Nanobody design against a Flavobacteriaceae carboxypeptidase-like protein

The target, a carboxypeptidase-like protein from Flavobacteriaceae, possibly a single domain of it: MKHIFLIFAFLSSAIMFAQDGATIKGNVLDLEANNTPLEMARVSIKETGDKTISDQEGNFTLKGLNPGTYTVSLSFVGYETKTIEVNVAANHTTQIKESLGANTLSLDALMLTLASSDKNETATITTASN

The starting binder, a 121-residue nanobody: QVQLVESGGGLVQAGGSLRLSCAASGYTSGILIMGWFRQAPGKEREGVAAMDVILGITLYADSVKGRFTISRDKGKNTVYLQMDSLKPEDTATYYCAAVLLDPDLTLENQWGQGTQVTVSS

The site on the target combines a mostly greasy helix (L107, L110, M111, T113, L114, S117), loops bearing F76, V77, Y79 and L105, and strands bearing M40 and the positively charged R42 and K51. The nanobody meets it with all three CDR loops and part of its framework. Residues are numbered sequentially along each chain, not by an antibody scheme. All structures and binding outcomes here come from a prediction model, not from measurement. Each round edits the running best, initially the starting binder, and is compared with it.

Round 1. With I to A at position 54 and D to E at position 104, predicted binding is weaker. The binder's I54, in CDR2, rests against the target's M40 and F76, while its D104, in CDR3, only grazes the target's K51. The variant cannot be placed reliably, so its contacts are unknown. Alanine plausibly leaves the greasy patch uncovered, though either edit could be responsible.

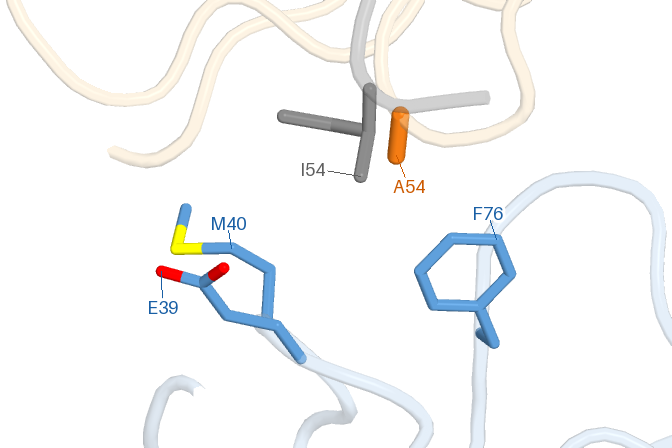
The I to A edit at binder position 54 near the target's E39, M40 and F76, with the old side chain gray, the new one orange and target residues blue. In every panel, a dashed line is a polar contact in that particular model; some don't hold up in repeat predictions, and the text doesn't count them.

Round 2. T to R at position 106 and E to Y at position 108 give a design that scores below the running best. In CDR3, T106 hydrogen-bonds to the target's K51 and touches its D118, and E108 brushes the target's S117. No dependable pose emerges. Arginine would bring positive charge close to the target's K51 and R42, so repulsion is a reasonable guess.

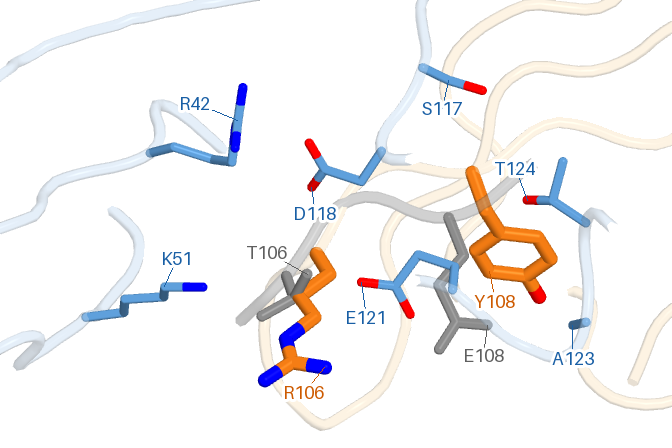
T to R at position 106 and E to Y at position 108, with the target's R42, K51, S117 and D118.

Round 3. After L to S at position 32 and L to A at position 59, computed binding drops sharply. The binder's L32, in CDR1, leans on the target's V77, and its L59, in CDR2, nestles among the target's L105, S106, L107 and L110. The new pose is uncertain, but both edits remove nonpolar bulk, which probably costs buried surface.

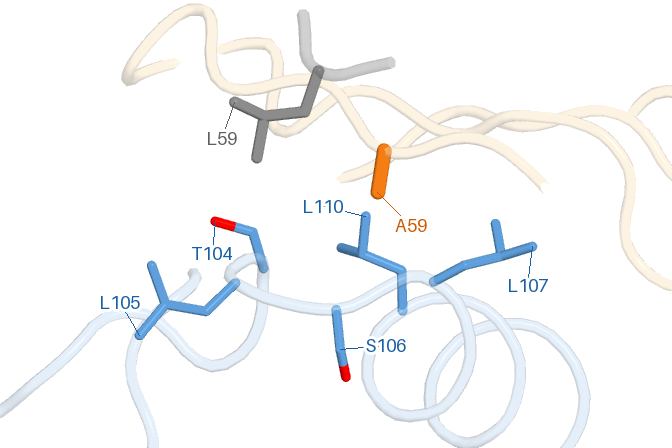
L to A at position 59, with the target's L105, S106, L107 and L110.

Round 4. A to G at position 97 and T to K at position 106 make the modelled interaction much weaker. The binder's A97, at the base of CDR3, only skims the target's L114. The model settles on no pose. Lysine again replaces the hydrogen-bond partner of the target's K51 with a like charge, and glycine may also loosen the loop's footing.

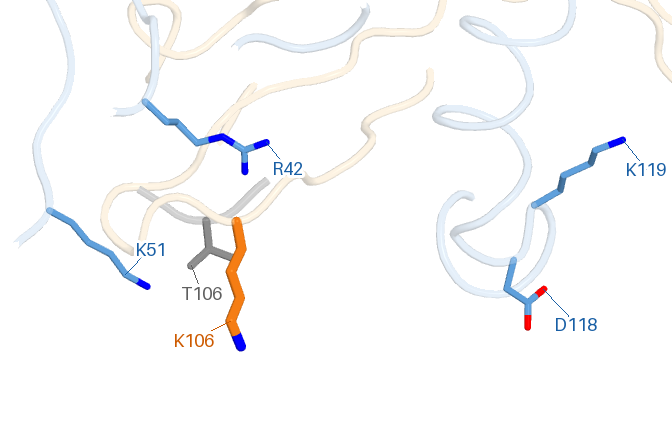
T to K at position 106, with the target's R42, K51, D118 and K119.

Round 5. The edits are D to K at position 52 and N to K at position 109, and computed binding goes down. D52, in CDR2, lies at the edge of contact with the target's F76, V77 and L110. N109, in CDR3, hydrogen-bonds to the backbone of the target's L114. The variant has no trustworthy placement, but long, charged side chains seem a poor match for these largely nonpolar surroundings.

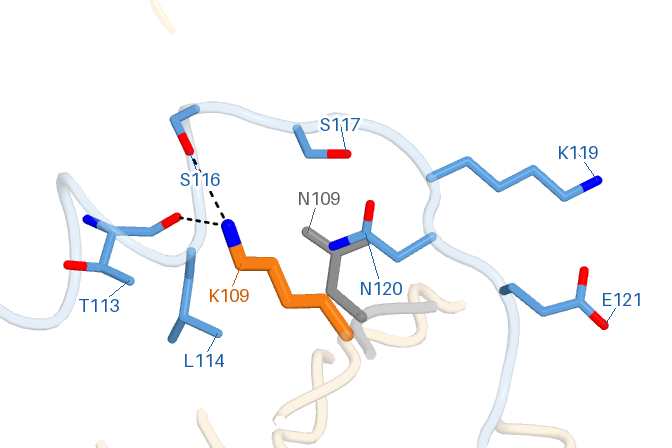
N to K at position 109, with the target's T113, L114, S116 and S117.

Round 6. With I to F at position 54 and L to T at position 59, the design scores far below the running best. Its pose is unresolved. Phenylalanine may crowd the target's M40 and F76, and the shorter, more polar threonine may fail to fill the space beside the target's L107 and L110.

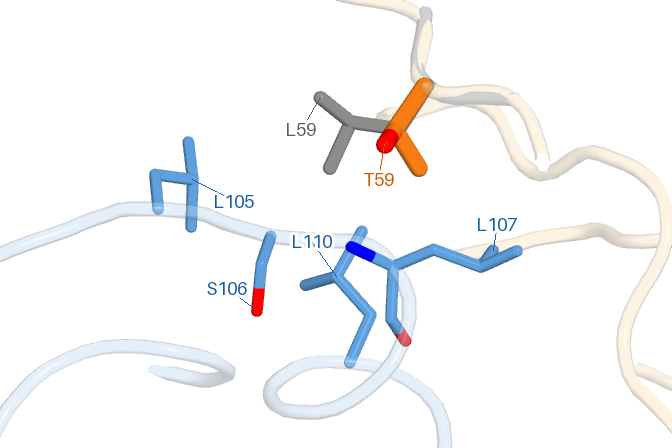
L to T at position 59, laid onto the earlier design's pose, with the target's L105, S106, L107 and L110.

Round 7. V to L at position 99 and E to V at position 108 make predicted binding stronger. In CDR3, L99 keeps valine's contacts with the target's T113 and L114 and also reaches its V77. V108 has no consistent target contact, and the binder's N109 now lies against the target's S117. Leucine's longer reach between helix and loop is the likelier explanation, although the edits are not tested apart. Both carry forward into the new running best.

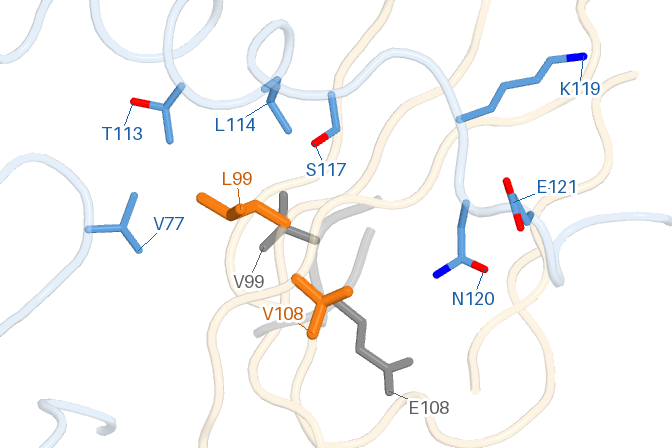
V to L at position 99 and E to V at position 108, with the target's V77, T113, L114 and S117.

Round 8. Following L to M at position 55 and T to P at position 106, the modelled interaction gets much weaker. L55, in CDR2, sits against the target's F76 and Y79, while T106 now only grazes the target's K51. The variant's position on the target is unclear. Proline could distort the CDR3 backbone, but a cost from methionine cannot be excluded.

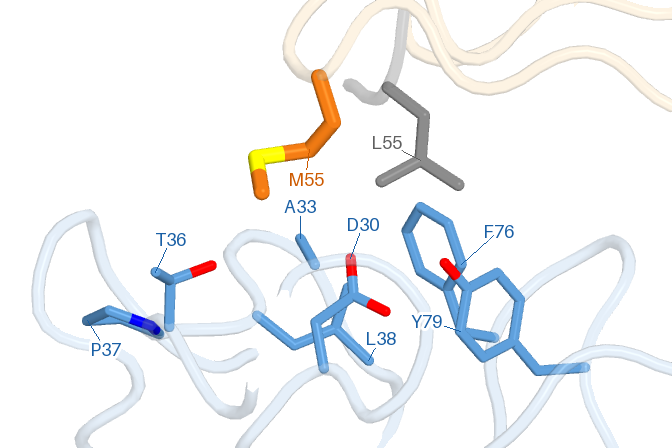
L to M at position 55, with the target's D30, L38, F76 and Y79.

Round 9. I to M at position 33 and D to Y at position 104 score below the running best. In CDR1, I33 touches both V77 and L110 of the target, whereas methionine keeps only L110. Tyrosine, like the aspartate before it, scarcely meets the target's K51. The lost V77 contact may account for the decline.

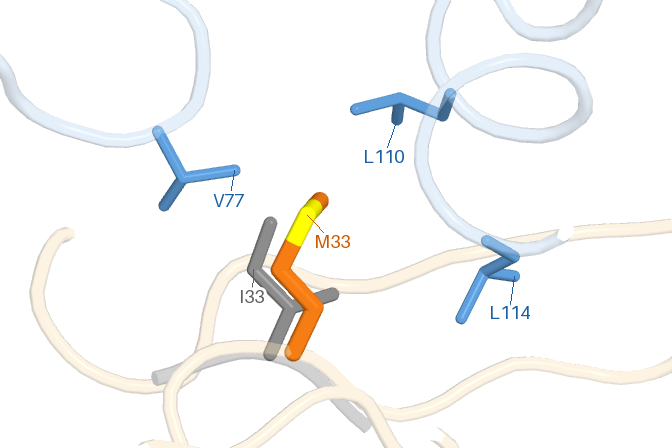
I to M at position 33, with the target's V77, L110 and L114.

Round 10. With T to Y at position 106 and L to E at position 107, computed binding is essentially unchanged. Y106 makes fuller contact with the target's K51, and the binder's N109 gains a hydrogen bond to the target's S117. However, E107 gives up leucine's close fit against the target's R42 and V77, merely brushing R42, T113 and S117. Gains and losses may cancel, and neither edit is kept.

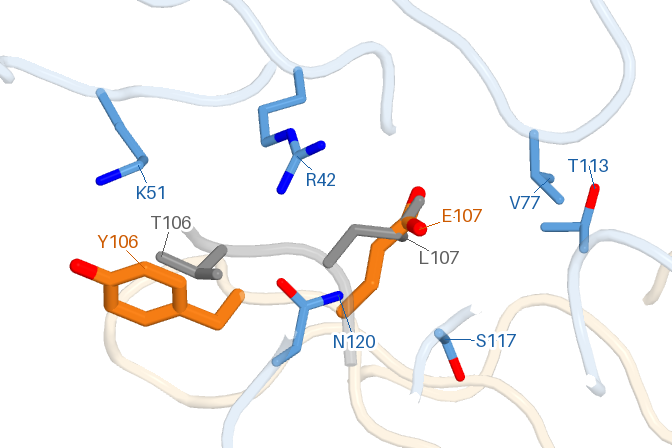
T to Y at position 106 and L to E at position 107, with the target's R42, K51, V77, T113 and S117.

Round 11. Predicted binding is weaker with L to A at position 55 and V to L at position 108. Alanine loses the target's F76 and is left just within reach of its D30 and Y79. The binder's L108 picks up the target's D118, and its D52 moves against the target's F76. These gains apparently do not repay the loss of aromatic contact at position 55.

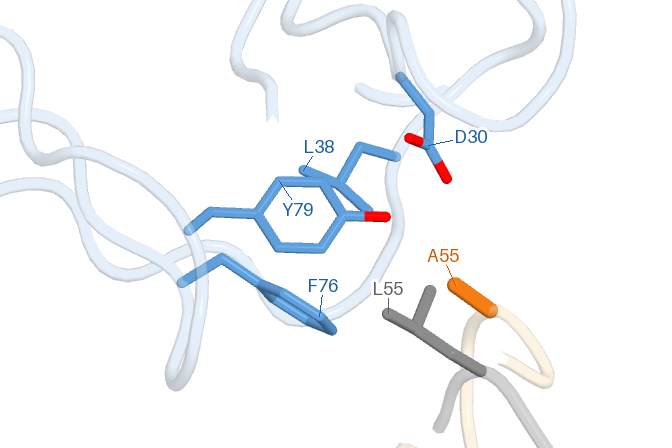
L to A at position 55, with the target's D30, L38, F76 and Y79.

Round 12. I to L at position 33 and L to D at position 107 send computed binding down. L33 leaves the target's V77 and lies along the helix at L110, T113 and L114. D107 forms a salt bridge with the target's R42 but also abandons V77, and the binder's L99 loses the target's V77 and T113. Uncovering V77 probably outweighs the salt bridge and a regained hydrogen bond from the binder's T106 to the target's K51.

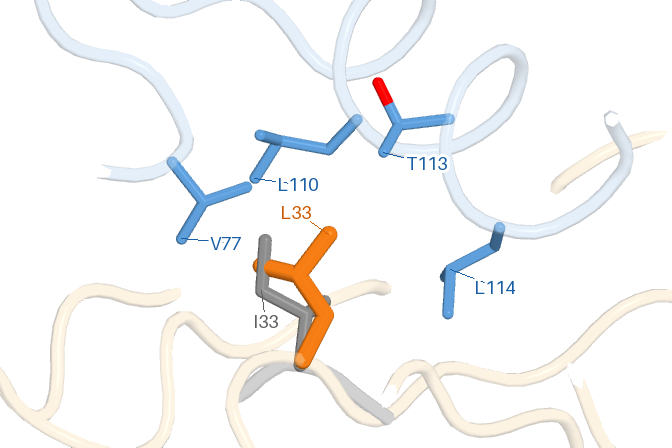
I to L at position 33, with the target's V77, L110, T113 and L114.

Round 13. After I to Y at position 33 and L to M at position 99, the modelled interaction gets weaker. Y33 keeps the target's V77 and L110 and adds a hydrogen bond to the V77 backbone, and M99 adds the target's L110. Elsewhere, CDR3 gains contacts, while the binder's I54, L59 and N109 lose the target's E39, L110 and S117 respectively. The contacts do not clearly explain this result.

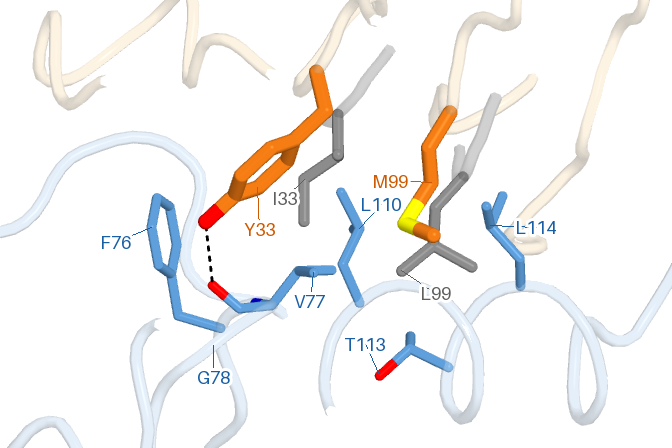
I to Y at position 33 and L to M at position 99, with the target's F76, V77, L110, T113 and L114.

Round 14. L to F at position 59 and N to D at position 109 leave predicted binding far weaker, and the model cannot place the variant with any certainty. A rigid ring may not fit where leucine meets the target's S106, L107 and L110. Aspartate, replacing asparagine beside the target's S117, would also put a charge against the helix.

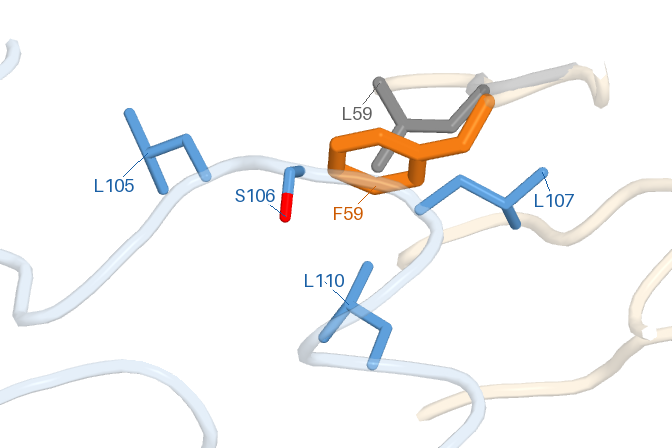
L to F at position 59, laid onto the earlier design's pose, with the target's L105, S106, L107 and L110.

Round 15. With T to E at position 106 and N to A at position 109, computed binding goes up. Where threonine only skimmed the target's K51, E106 forms salt bridges with its R42 and K51 and hydrogen-bonds to its T122. A109 settles on the target's L114. The pose shifts, bringing the binder's framework R45 onto the target's M111 and its A97 onto L114, while its L59 leaves the target's L110. Matched charge and a closer fit to the helix probably both help. This becomes the running best.

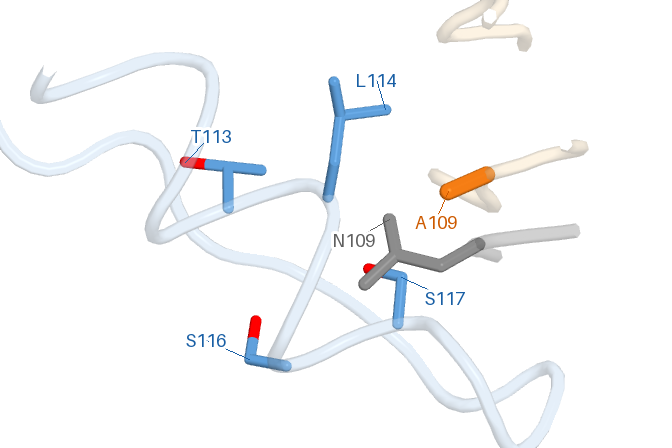
N to A at position 109, with the target's T113, L114, S116 and S117.

Round 16. D to S at position 52 and L to T at position 55 score above the running best. S52 only brushes the target's F76, and T55 keeps F76 but lets go of the target's Y79. Further off, the binder's F37 gains the target's L110, and its A109 forms a backbone hydrogen bond with the target's S117. Removing a charge beside a greasy loop may help, though local contacts alone do not explain the gain. Both edits are kept.

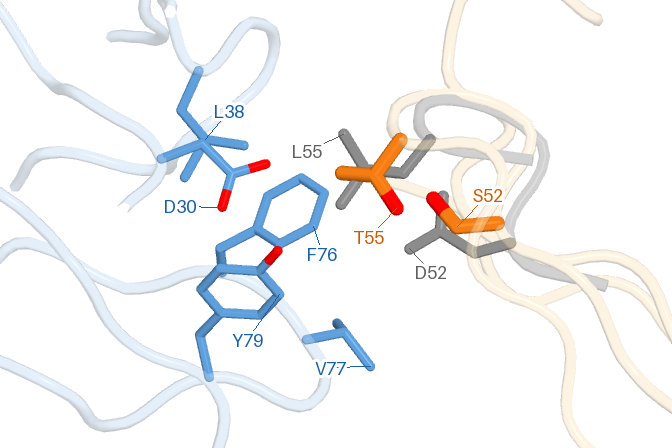
D to S at position 52 and L to T at position 55, with the target's F76, V77 and Y79.

Round 17. The modelled interaction gets weaker with I to H at position 33 and L to I at position 101. H33 touches the target's F76 and V77 but loses its L110. In CDR3, I101 presses on the target's R42, which leucine only grazed, and the binder's E106 loses its salt bridge to that arginine. Either loss could explain the drop.

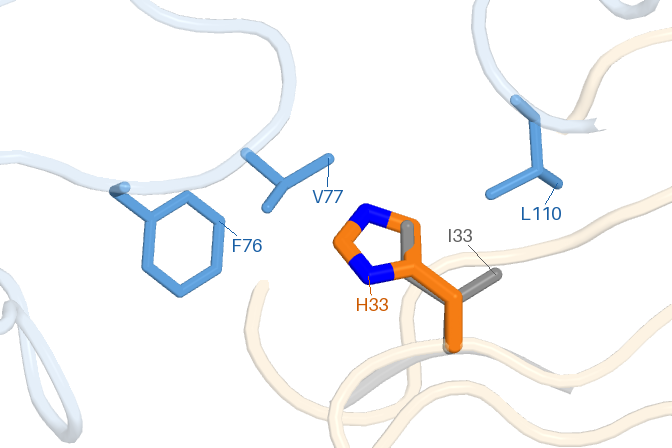
I to H at position 33, with the target's F76, V77 and L110.

Round 18. D to G at position 104 and L to H at position 105 leave predicted binding about level. G104 loses a backbone hydrogen bond to the target's K51. The binder's H105 does what leucine did, lying across the target's K51, T52 and I53 and hydrogen-bonding to its R42 through the backbone. This part of CDR3 appears tolerant, but neither edit is adopted.

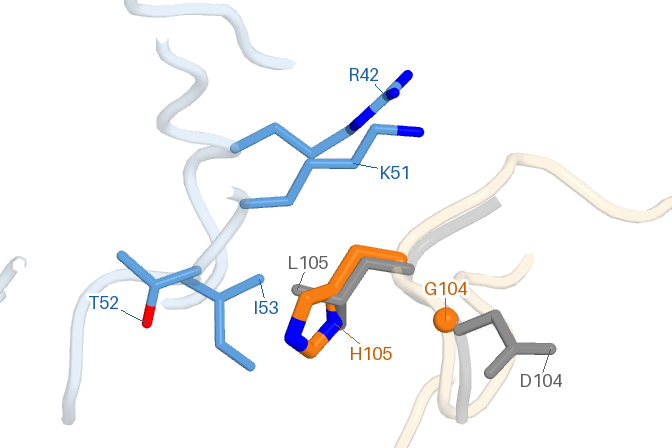
D to G at position 104 and L to H at position 105, with the target's R42, K51, T52 and I53.

The best design overall comes from round 16. It carries S52, T55, L99, E106, V108 and A109, scores far above the starting binder and has a confidently predicted interface.

Its sequence is: QVQLVESGGGLVQAGGSLRLSCAASGYTSGILIMGWFRQAPGKEREGVAAMSVITGITLYADSVKGRFTISRDKGKNTVYLQMDSLKPEDTATYYCAALLLDPDLELVAQWGQGTQVTVSS

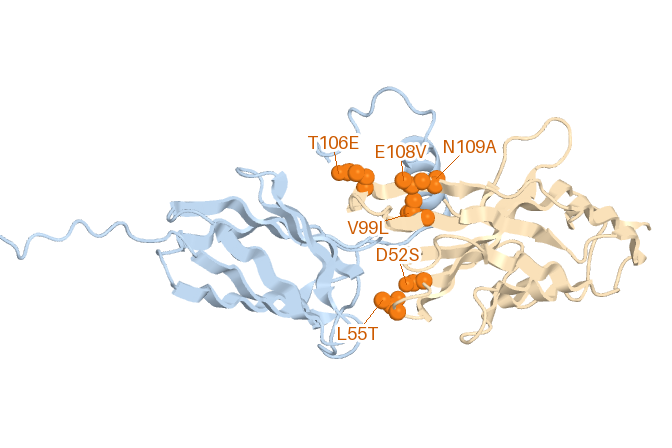
The whole final complex, with the target pale blue, the binder pale orange and side chains that differ from the start as orange spheres.

The predictions favor a binder that covers the target's greasy helix and loops and answers its positive patch with an acid. Edits always come in pairs, so preferences at single positions are inferences. Against the helix and V77, the favored binder residues are isoleucine at 33, leucine at 99 and 107, and alanine at 97 and 109, supported by framework F37, R45 and W111. In CDR2, they are isoleucine at 54 for the target's M40 and F76, leucine at 59 for the target's L105 to L107, a small neutral residue at 52, and threonine at 55 to keep contact with F76. Glutamate at binder position 106 suits the target's R42 and K51, while position 105 accepts leucine or histidine.

The predictions argue against replacing the binder's I33, I54 or L59, since every variant that does so scores lower. They also disfavor a positive charge or proline at 106, lysine at 52, either charge at 109, and trading contact with the target's V77 for a new polar bond.